# Side-chain recognition in a minibinder for ribosomal protein eS6

The target is small ribosomal subunit protein eS6 from Nitrososphaerota.

Target sequence: MPAFQLVLSDPKTRKAVKLEVKDPKSSFLLGLKVGDVVDASPLGINCKFQVTGGSDRAGFPMRADVKGTGKKRAILTYGVGFRPADRSVRKRKLVRGNTITEEIYQVNAKLVEGELPASAPAEGGSPEGKGKDKK

Starting binder sequence: DELEELIRILKKEYPDIPEYITIPSYNRIKSFFNEGYKDPSEEEVRELKEDVVEDQLEQRMLDFGDLDYKEPKRELESLVNKIIEWVRARQ

Backbone model:
Amino acid sequence: MPAFQLVLSDPKTRKAVKLEVKDPKSSFLLGLKVGDVVDASPLGINCKFQVTGGSDRAGFPMRADVKGTGKKRAILTYGVGFRPADRSVRKRKLVRGNTITEEIYQVNAKLVEGELPASAPAEGGSPEGKGKDKK
Amino acid sequence: DELEELIRILKKEYPDIPEYITIPSYNRIKSFFNEGYKDPSEEEVRELKEDVVEDQLEQRMLDFGDLDYKEPKRELESLVNKIIEWVRARQ
């Protein structure tokens, strides 16, 4: 049963919330790609967000430029994440494809429209006889 | 729940670094040490640290659009070192 940690960031306030997206709502995230802009209404969130990345259970980051769903060996040249002293050096490195699958642990997204939900829709605690929501 | 304990500790020491940076960093470092790098060289550990730091800096830029990478980089390097120490101590 896939369960994703969806991290929504708001660049205006520099705040982020973490939401756990469980089955059956998790199927909404399956198949999305880095760069997709989606309406989050199916998750119960009144916003639009853009997928900015994610990581799998082994911590490998998703890359927008790697199509597919699994890990692939990519030949890296000089650039981000690979800066050998000799620029002619190439390195094969495992990278994660751009598509969200069951193997993804955390999905990163940023707000495009709307506002962040309250950081913890009351799932975190049982309402134990407290009813102070005045003011 | 090794990760949850680590998050609580790091949140106290690094309040400005959110847990969504800690989680993938821990997963990557844990995977490195679990998969047969029992006695990695200092160069191999340095490369791991550099990879983790750069990946997380890039993610922050994608998420927030602006980044004073000089100061966040130092804090992030310190956090990643802490995670490495944490994982090694529990091997």

Nothing here has been assayed: all structures and effects on binding are model predictions.

## Contacts along the target's strands

The first variant is Q59E. In the binder's third helix, Q59 hydrogen-bonds to target T52 and rests against N108. With Q59E, the binder is predicted to grip far worse than the starting design, and no reliable pose emerges. Glutamate keeps the shape of glutamine but adds a charge and cannot donate a hydrogen bond, so this site probably suits the neutral amide better.

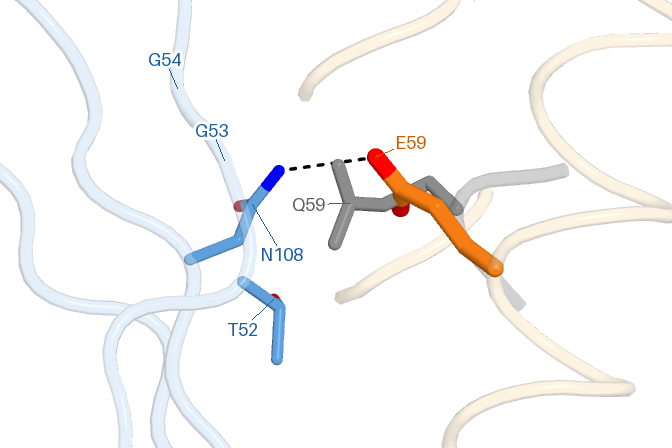
Binder edit Q59E beside target T52, G53, G54 and N108, with the old side chain gray, the new one orange and target residues blue. In every panel, a dashed line is a polar contact in that particular model; a bond that most other predictions lack is treated as absent in the text.

Y20D/Q56E/Q59E/F64Y also starts from the original binder. Besides Q59, it replaces Y20, which lies against target V7 and A16, F64, which covers target S9, D10, P11 and R14, and Q56, which has no stable partner. According to the model, these edits decrease binding. The placement is uncertain, and Q59E may be responsible, although it fares worse alone.

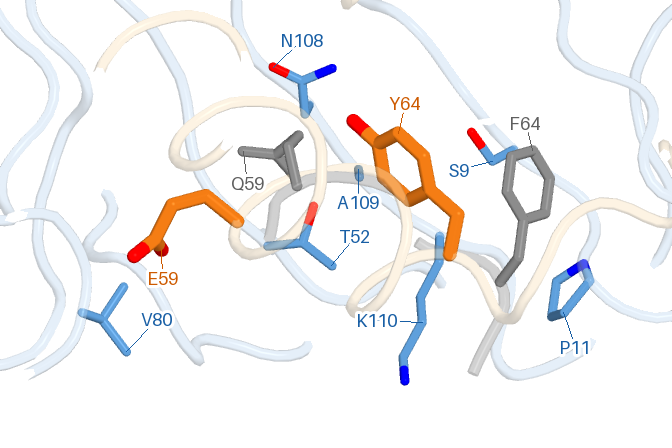
F64Y and Q59E laid onto the earlier pose, near target S9, P11, T52 and N108.

Y20F removes only the hydroxyl from that second-helix tyrosine, which touches target V7 and A16 and makes a backbone hydrogen bond with Q106. Predicted binding is about level with the working design, still the original. Phenylalanine keeps these contacts, with small adjustments elsewhere, so the hydroxyl appears dispensable. The edit is not kept.

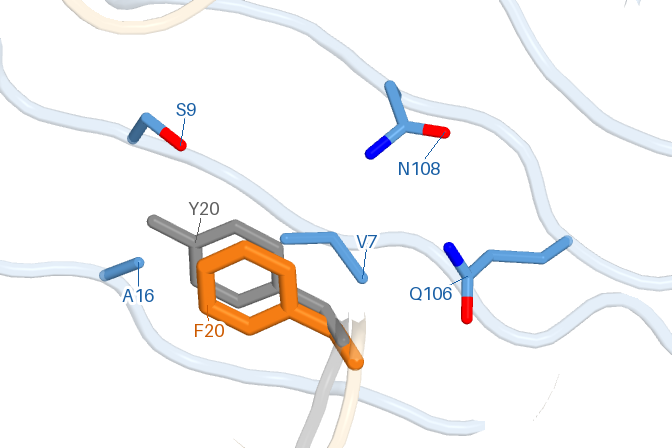
Y20F among target V7, S9, A16, Q106 and N108.

## The target's A58 loop and the T52 site

R28N/F64Y alters the ring over target S9 and R14 together with binder R28. This second-helix arginine lies along target G59 and F60, near the like-charged K93, and bonds backbone to backbone with A58. Checked in silico, the pair looks like a large downgrade, with no dependable pose. Asparagine may be too short to cover the loop, but F64Y could equally contribute.

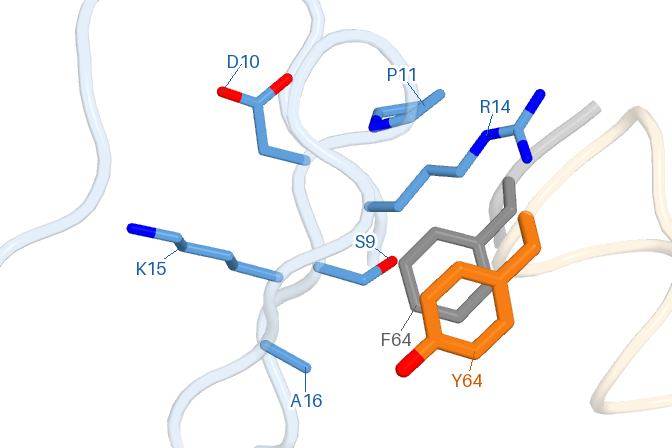
F64Y beside target S9, D10, P11, R14, K15 and A16.

R28D/D63M changes the same arginine and binder D63, a third-helix residue hydrogen-bonded to target T52. After these edits, the binder is expected to bind far more loosely, and the model cannot place it with confidence. An acid near target K93 might seem attractive, but aspartate offers little surface for packing, and methionine is a poor hydrogen-bond partner. Either could matter.

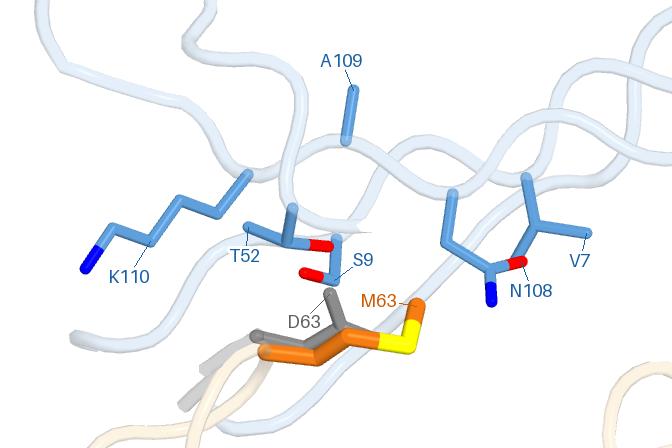
D63M near target V7, S9, T52, N108 and K110.

D63E lengthens the partner of target T52 by one methylene. With this edit, the predicted grip is far worse, and the pose becomes uncertain. Since the charge is unchanged, reach is the probable issue: the short aspartate seems to set its carboxylate at a suitable distance.

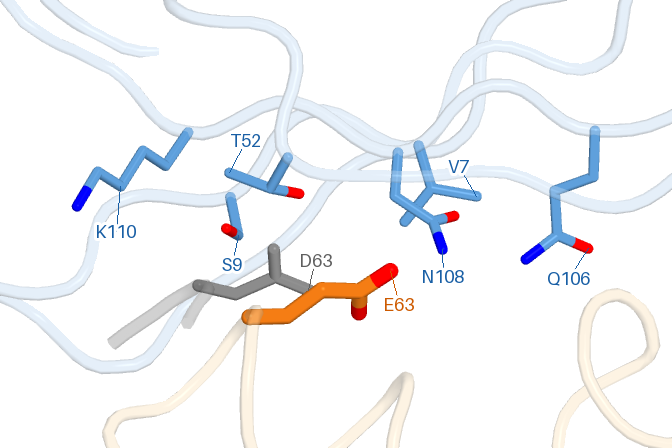
D63E near target S9, T52, Q106, N108 and K110.

## The binder's second helix and following loop

F33Y/G36N changes one residue in the second helix and one in the following loop, neither in regular contact with the target. According to the model, the pair increases binding, and it enters the working design. The new side chains also stay off the target, though binder I23 now meets target K18. The effect is presumably indirect, perhaps through the binder's own fold.

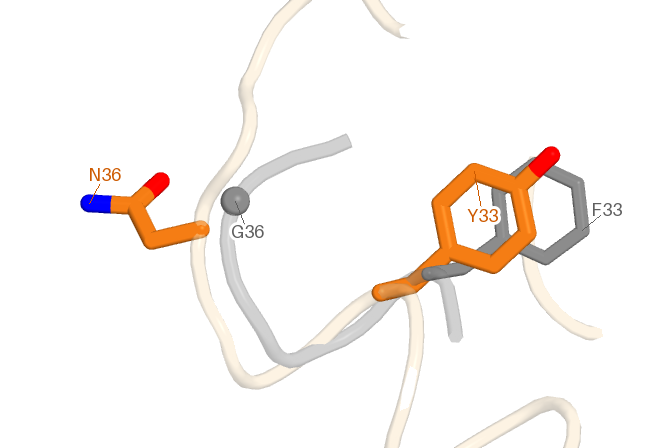
F33Y and G36N, with no target residue close enough to draw.

K38G removes a side chain from the same loop, again without a lasting target contact. The predicted result is binding far weaker than the working design's, with no trustworthy pose. Contacts do not explain this; glycine may loosen the link between the binding helices.

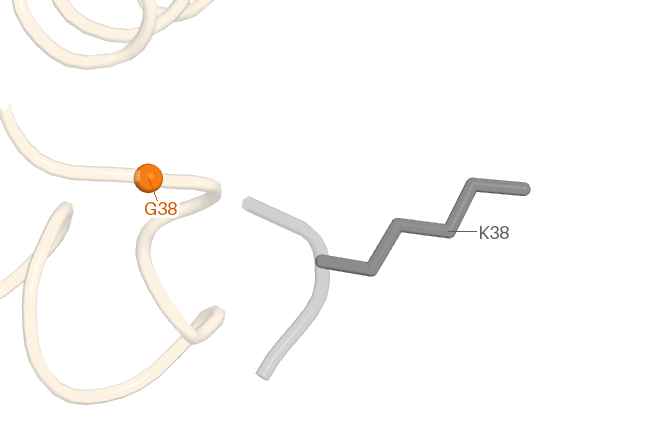
K38G laid onto the earlier pose, with no target residue close enough to draw.

## Target P61, S55 and their surroundings

E54L/D55E edits neighbors in the third helix, where E54 lies against target G81 and F82, and D55 against P61. Checked in silico, this looks like a steep downgrade, and the binder finds no settled position. Losing one acid beside a basic region, or lengthening the other, could be the cause.

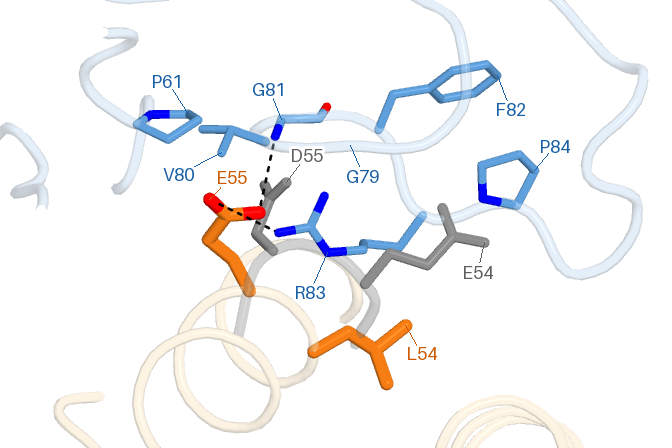
D55E and E54L near target P61, G81, F82 and R83.

In D1S/P24N/D39S/R60M, only binder P24 is at the interface, grazing target S55, G59 and Q106. After these edits, the binder is predicted to bind more tightly, and all are carried forward. N24 hydrogen-bonds to target S55 and Q106, while binder Y20 gives up A16 and its bond to Q106, and E19 loses its packing against K18. An amide that both donates and accepts hydrogen bonds plausibly suits this polar spot better than proline, though no variant isolates it.

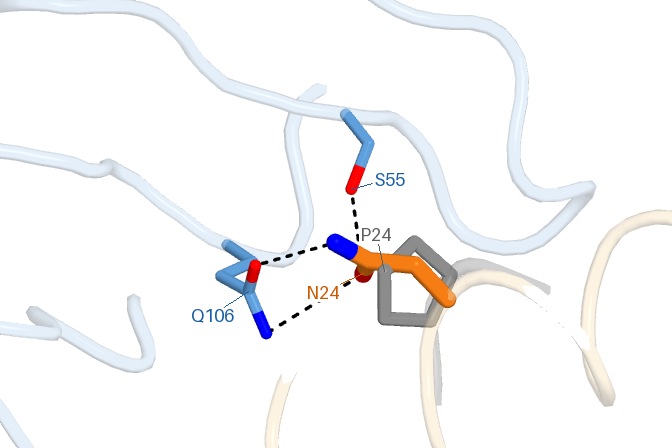
P24N with target S55 and Q106.

T22I/N24T/R28K/L67D replaces that new asparagine, the arginine along target G59 and F60, a leucine brushing target R14, and T22, which makes no regular contact. With this set, the binder is expected to grip far worse, and its pose is unresolved. Threonine may not span target S55 and Q106, and lysine lacks arginine's flat end group, but the effects cannot be separated.

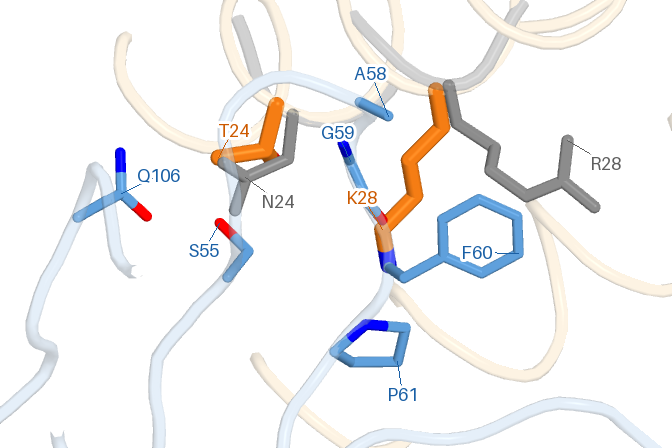
N24T and R28K laid onto the earlier pose, near target S55, A58, G59, F60 and Q106.

## The fourth helix and the target's F82 region

P72V replaces a proline in the binder's fourth helix that has no stable target partner. According to the model, P72V increases binding, and the working design takes it on. V72 stays clear of the target, but the pose moves. Binder E50 forms a salt bridge with target K91, and E54 meets Y78 and pairs with R83, while D51 leaves K93. Removing proline may let the helix settle differently, bringing acids toward these basic residues.

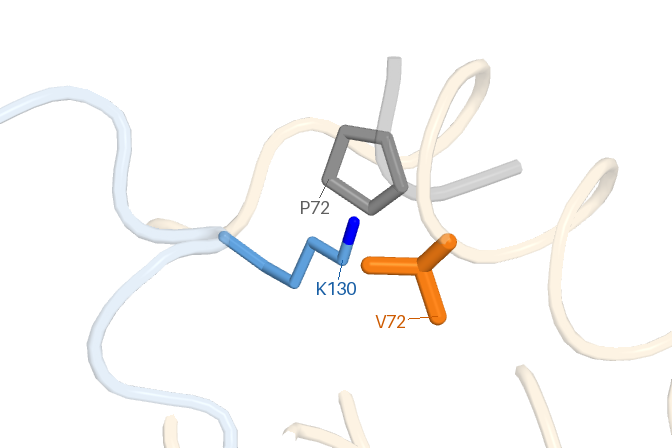
P72V with target K130.

E19H/E58V/Q59R/E75D replaces the binder's glutamine at target T52, the noncontacting E75, and two interface acids. E19 pairs with target K18, while E58 pairs with target R63, lies against Y78 and F82, and bonds to the G79 backbone. Relative to the working design, computed binding is greatly weakened. In a shifted pose, H19 touches target E123, V58 keeps only F82, and R59 still bonds to T52. The lost salt bridges are a plausible cause.

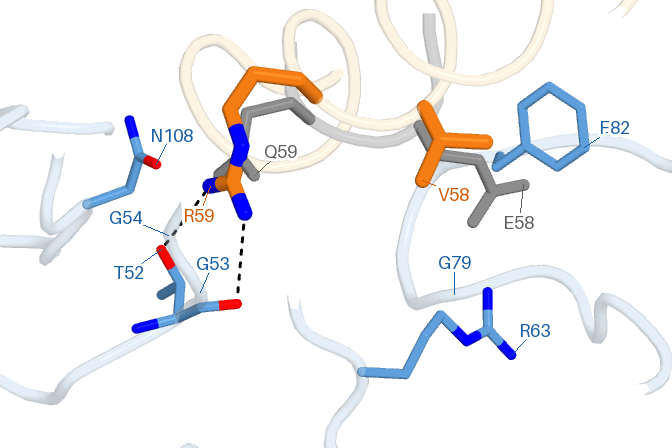
Q59R and E58V near target T52, R63, G79, F82 and N108.

## The two ends of the interface

L62Y/F64L/L67N/Y69W spans the third and fourth helices. L62 skims target T52 and K110, F64 covers S9 and R14, L67 rests on R14, and Y69 lies against F82 and R83. Checked in silico, the variant looks like a major downgrade. The pose moves: L64 retains only target R14, Y62 and N67 make glancing contacts, and W69 has no steady partner. Thinner packing at both sites may explain the loss, along with broken salt bridges to target K18 and K91.

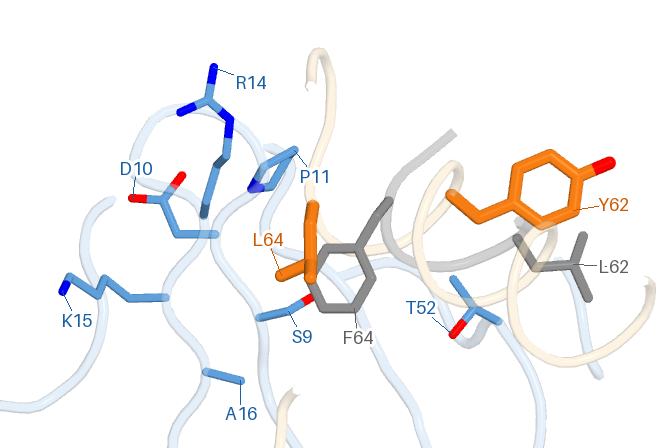
F64L and L62Y near target S9, P11, R14 and T52.

E19A/E58Q/D63Q/L67K neutralizes the binder's partners for target K18, R63 and T52, and replaces the leucine on R14. After these edits, modelled binding is far looser. The binder shifts, A19 loses contact, Q58 only brushes target R63, and K67 brings a positive charge beside R14. Q63 gains hydrogen bonds to the backbone of target V7 and A109, but these apparently cannot offset the poorer charge match.

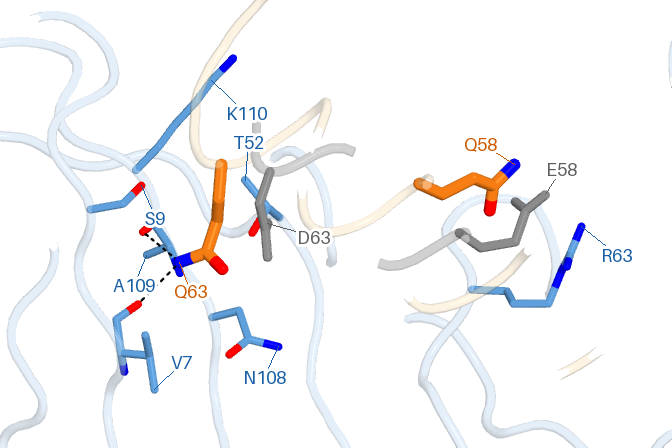
D63Q and E58Q near target V7, S9, T52, R63 and A109.

E19Q changes only the second-helix acid that pairs with target K18 and touches G124. With E19Q, the binder is predicted to grip far worse. Q19 merely skims target E123 and G124, and other links lapse, including binder N24 to target Q106 and binder E50 to target K91. Because the size hardly changes, the charge probably anchors this end, consistent with the histidine and alanine variants.

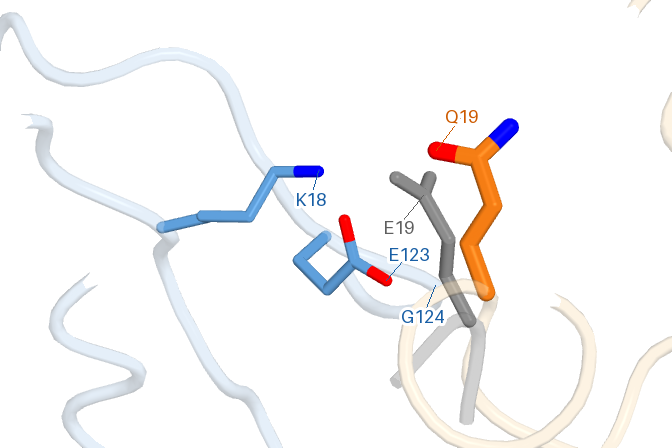
E19Q with target K18, E123 and G124.

D16E lengthens an acid in a binder loop with no persistent target contact. According to the model, it leaves binding essentially unaffected. E16 finds no partner either, suggesting that length matters little here, and the working design keeps aspartate.

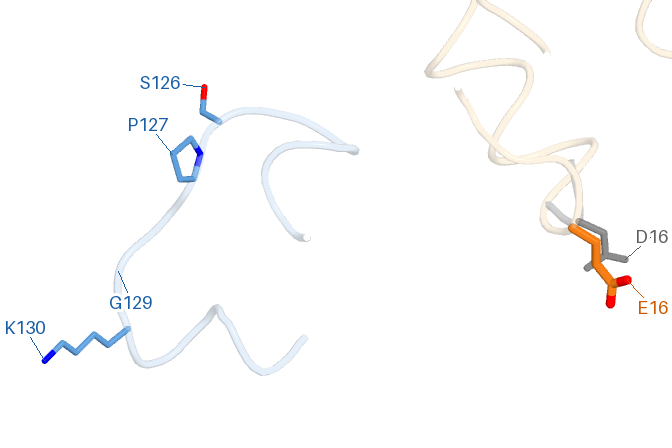
D16E with target S126, P127, G129 and K130.

Y20H/S31W/E54Y/L67E replaces binder residues that touch target V7, A58, Y78 and R83, and R14, respectively. Predicted binding falls far below the working design's. In an altered pose, H20 adds target Q106 and W31 adds F60, but Y54 loses the R83 salt bridge and E67 fails to pair with R14. Binder D55 and E58 also leave target Y78, so disruption of this region may outweigh the added packing.

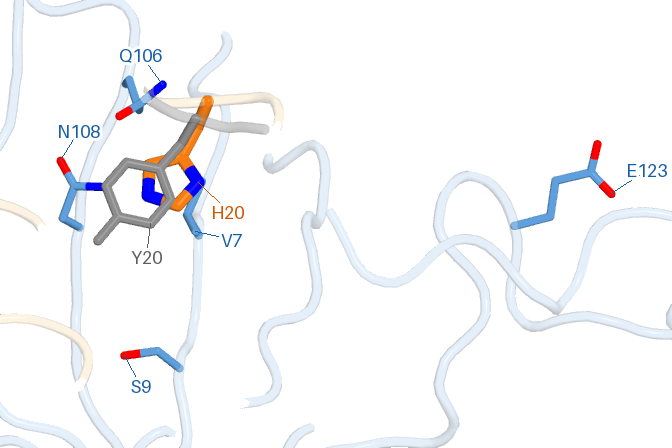
Y20H near target V7, S9, Q106, N108 and E123.

## What the target favors

The best design carries D1S/P24N/F33Y/G36N/D39S/R60M/P72V. It has a confidently modelled interface and is predicted to bind far better than the starting design.

Final binder sequence: SELEELIRILKKEYPDIPEYITINSYNRIKSFYNENYKSPSEEEVRELKEDVVEDQLEQMMLDFGDLDYKEVKRELESLVNKIIEWVRARQ

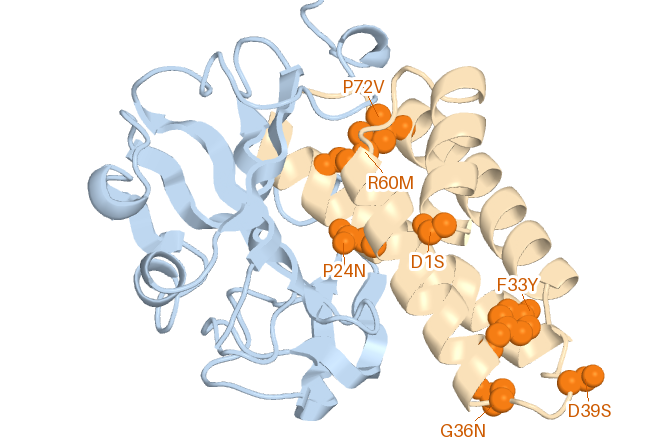
The final complex, with the target pale blue, the binder pale orange and side chains that differ from the start as orange spheres.

The predictions favor binder acids facing the target's basic residues: E19 with K18, E50 and D51 with K91, E54 with R83, D55 with K93, and E58 with R63. Only E19 is tested alone. At target T52, they favor a neutral amide at binder position 59 and a short acid at 63, and the binder's N24 amide fits target S55 and Q106.

Packing comes from a tyrosine or phenylalanine at binder position 20 against target V7, from R28 along target G59 and F60, and from F64 and L67 at target R14. Binder L57, M61 and Y69 surround target F82. Apart from Y20F, evidence for these positions rests on combined edits or the modelled structure.

Away from the interface, the predictions favor valine over proline at binder position 72 and the F33Y/G36N pair. They argue against glycine at 38, neutralizing E19, an acid at 59, lengthening D63, and trading salt bridges for extra contacts elsewhere.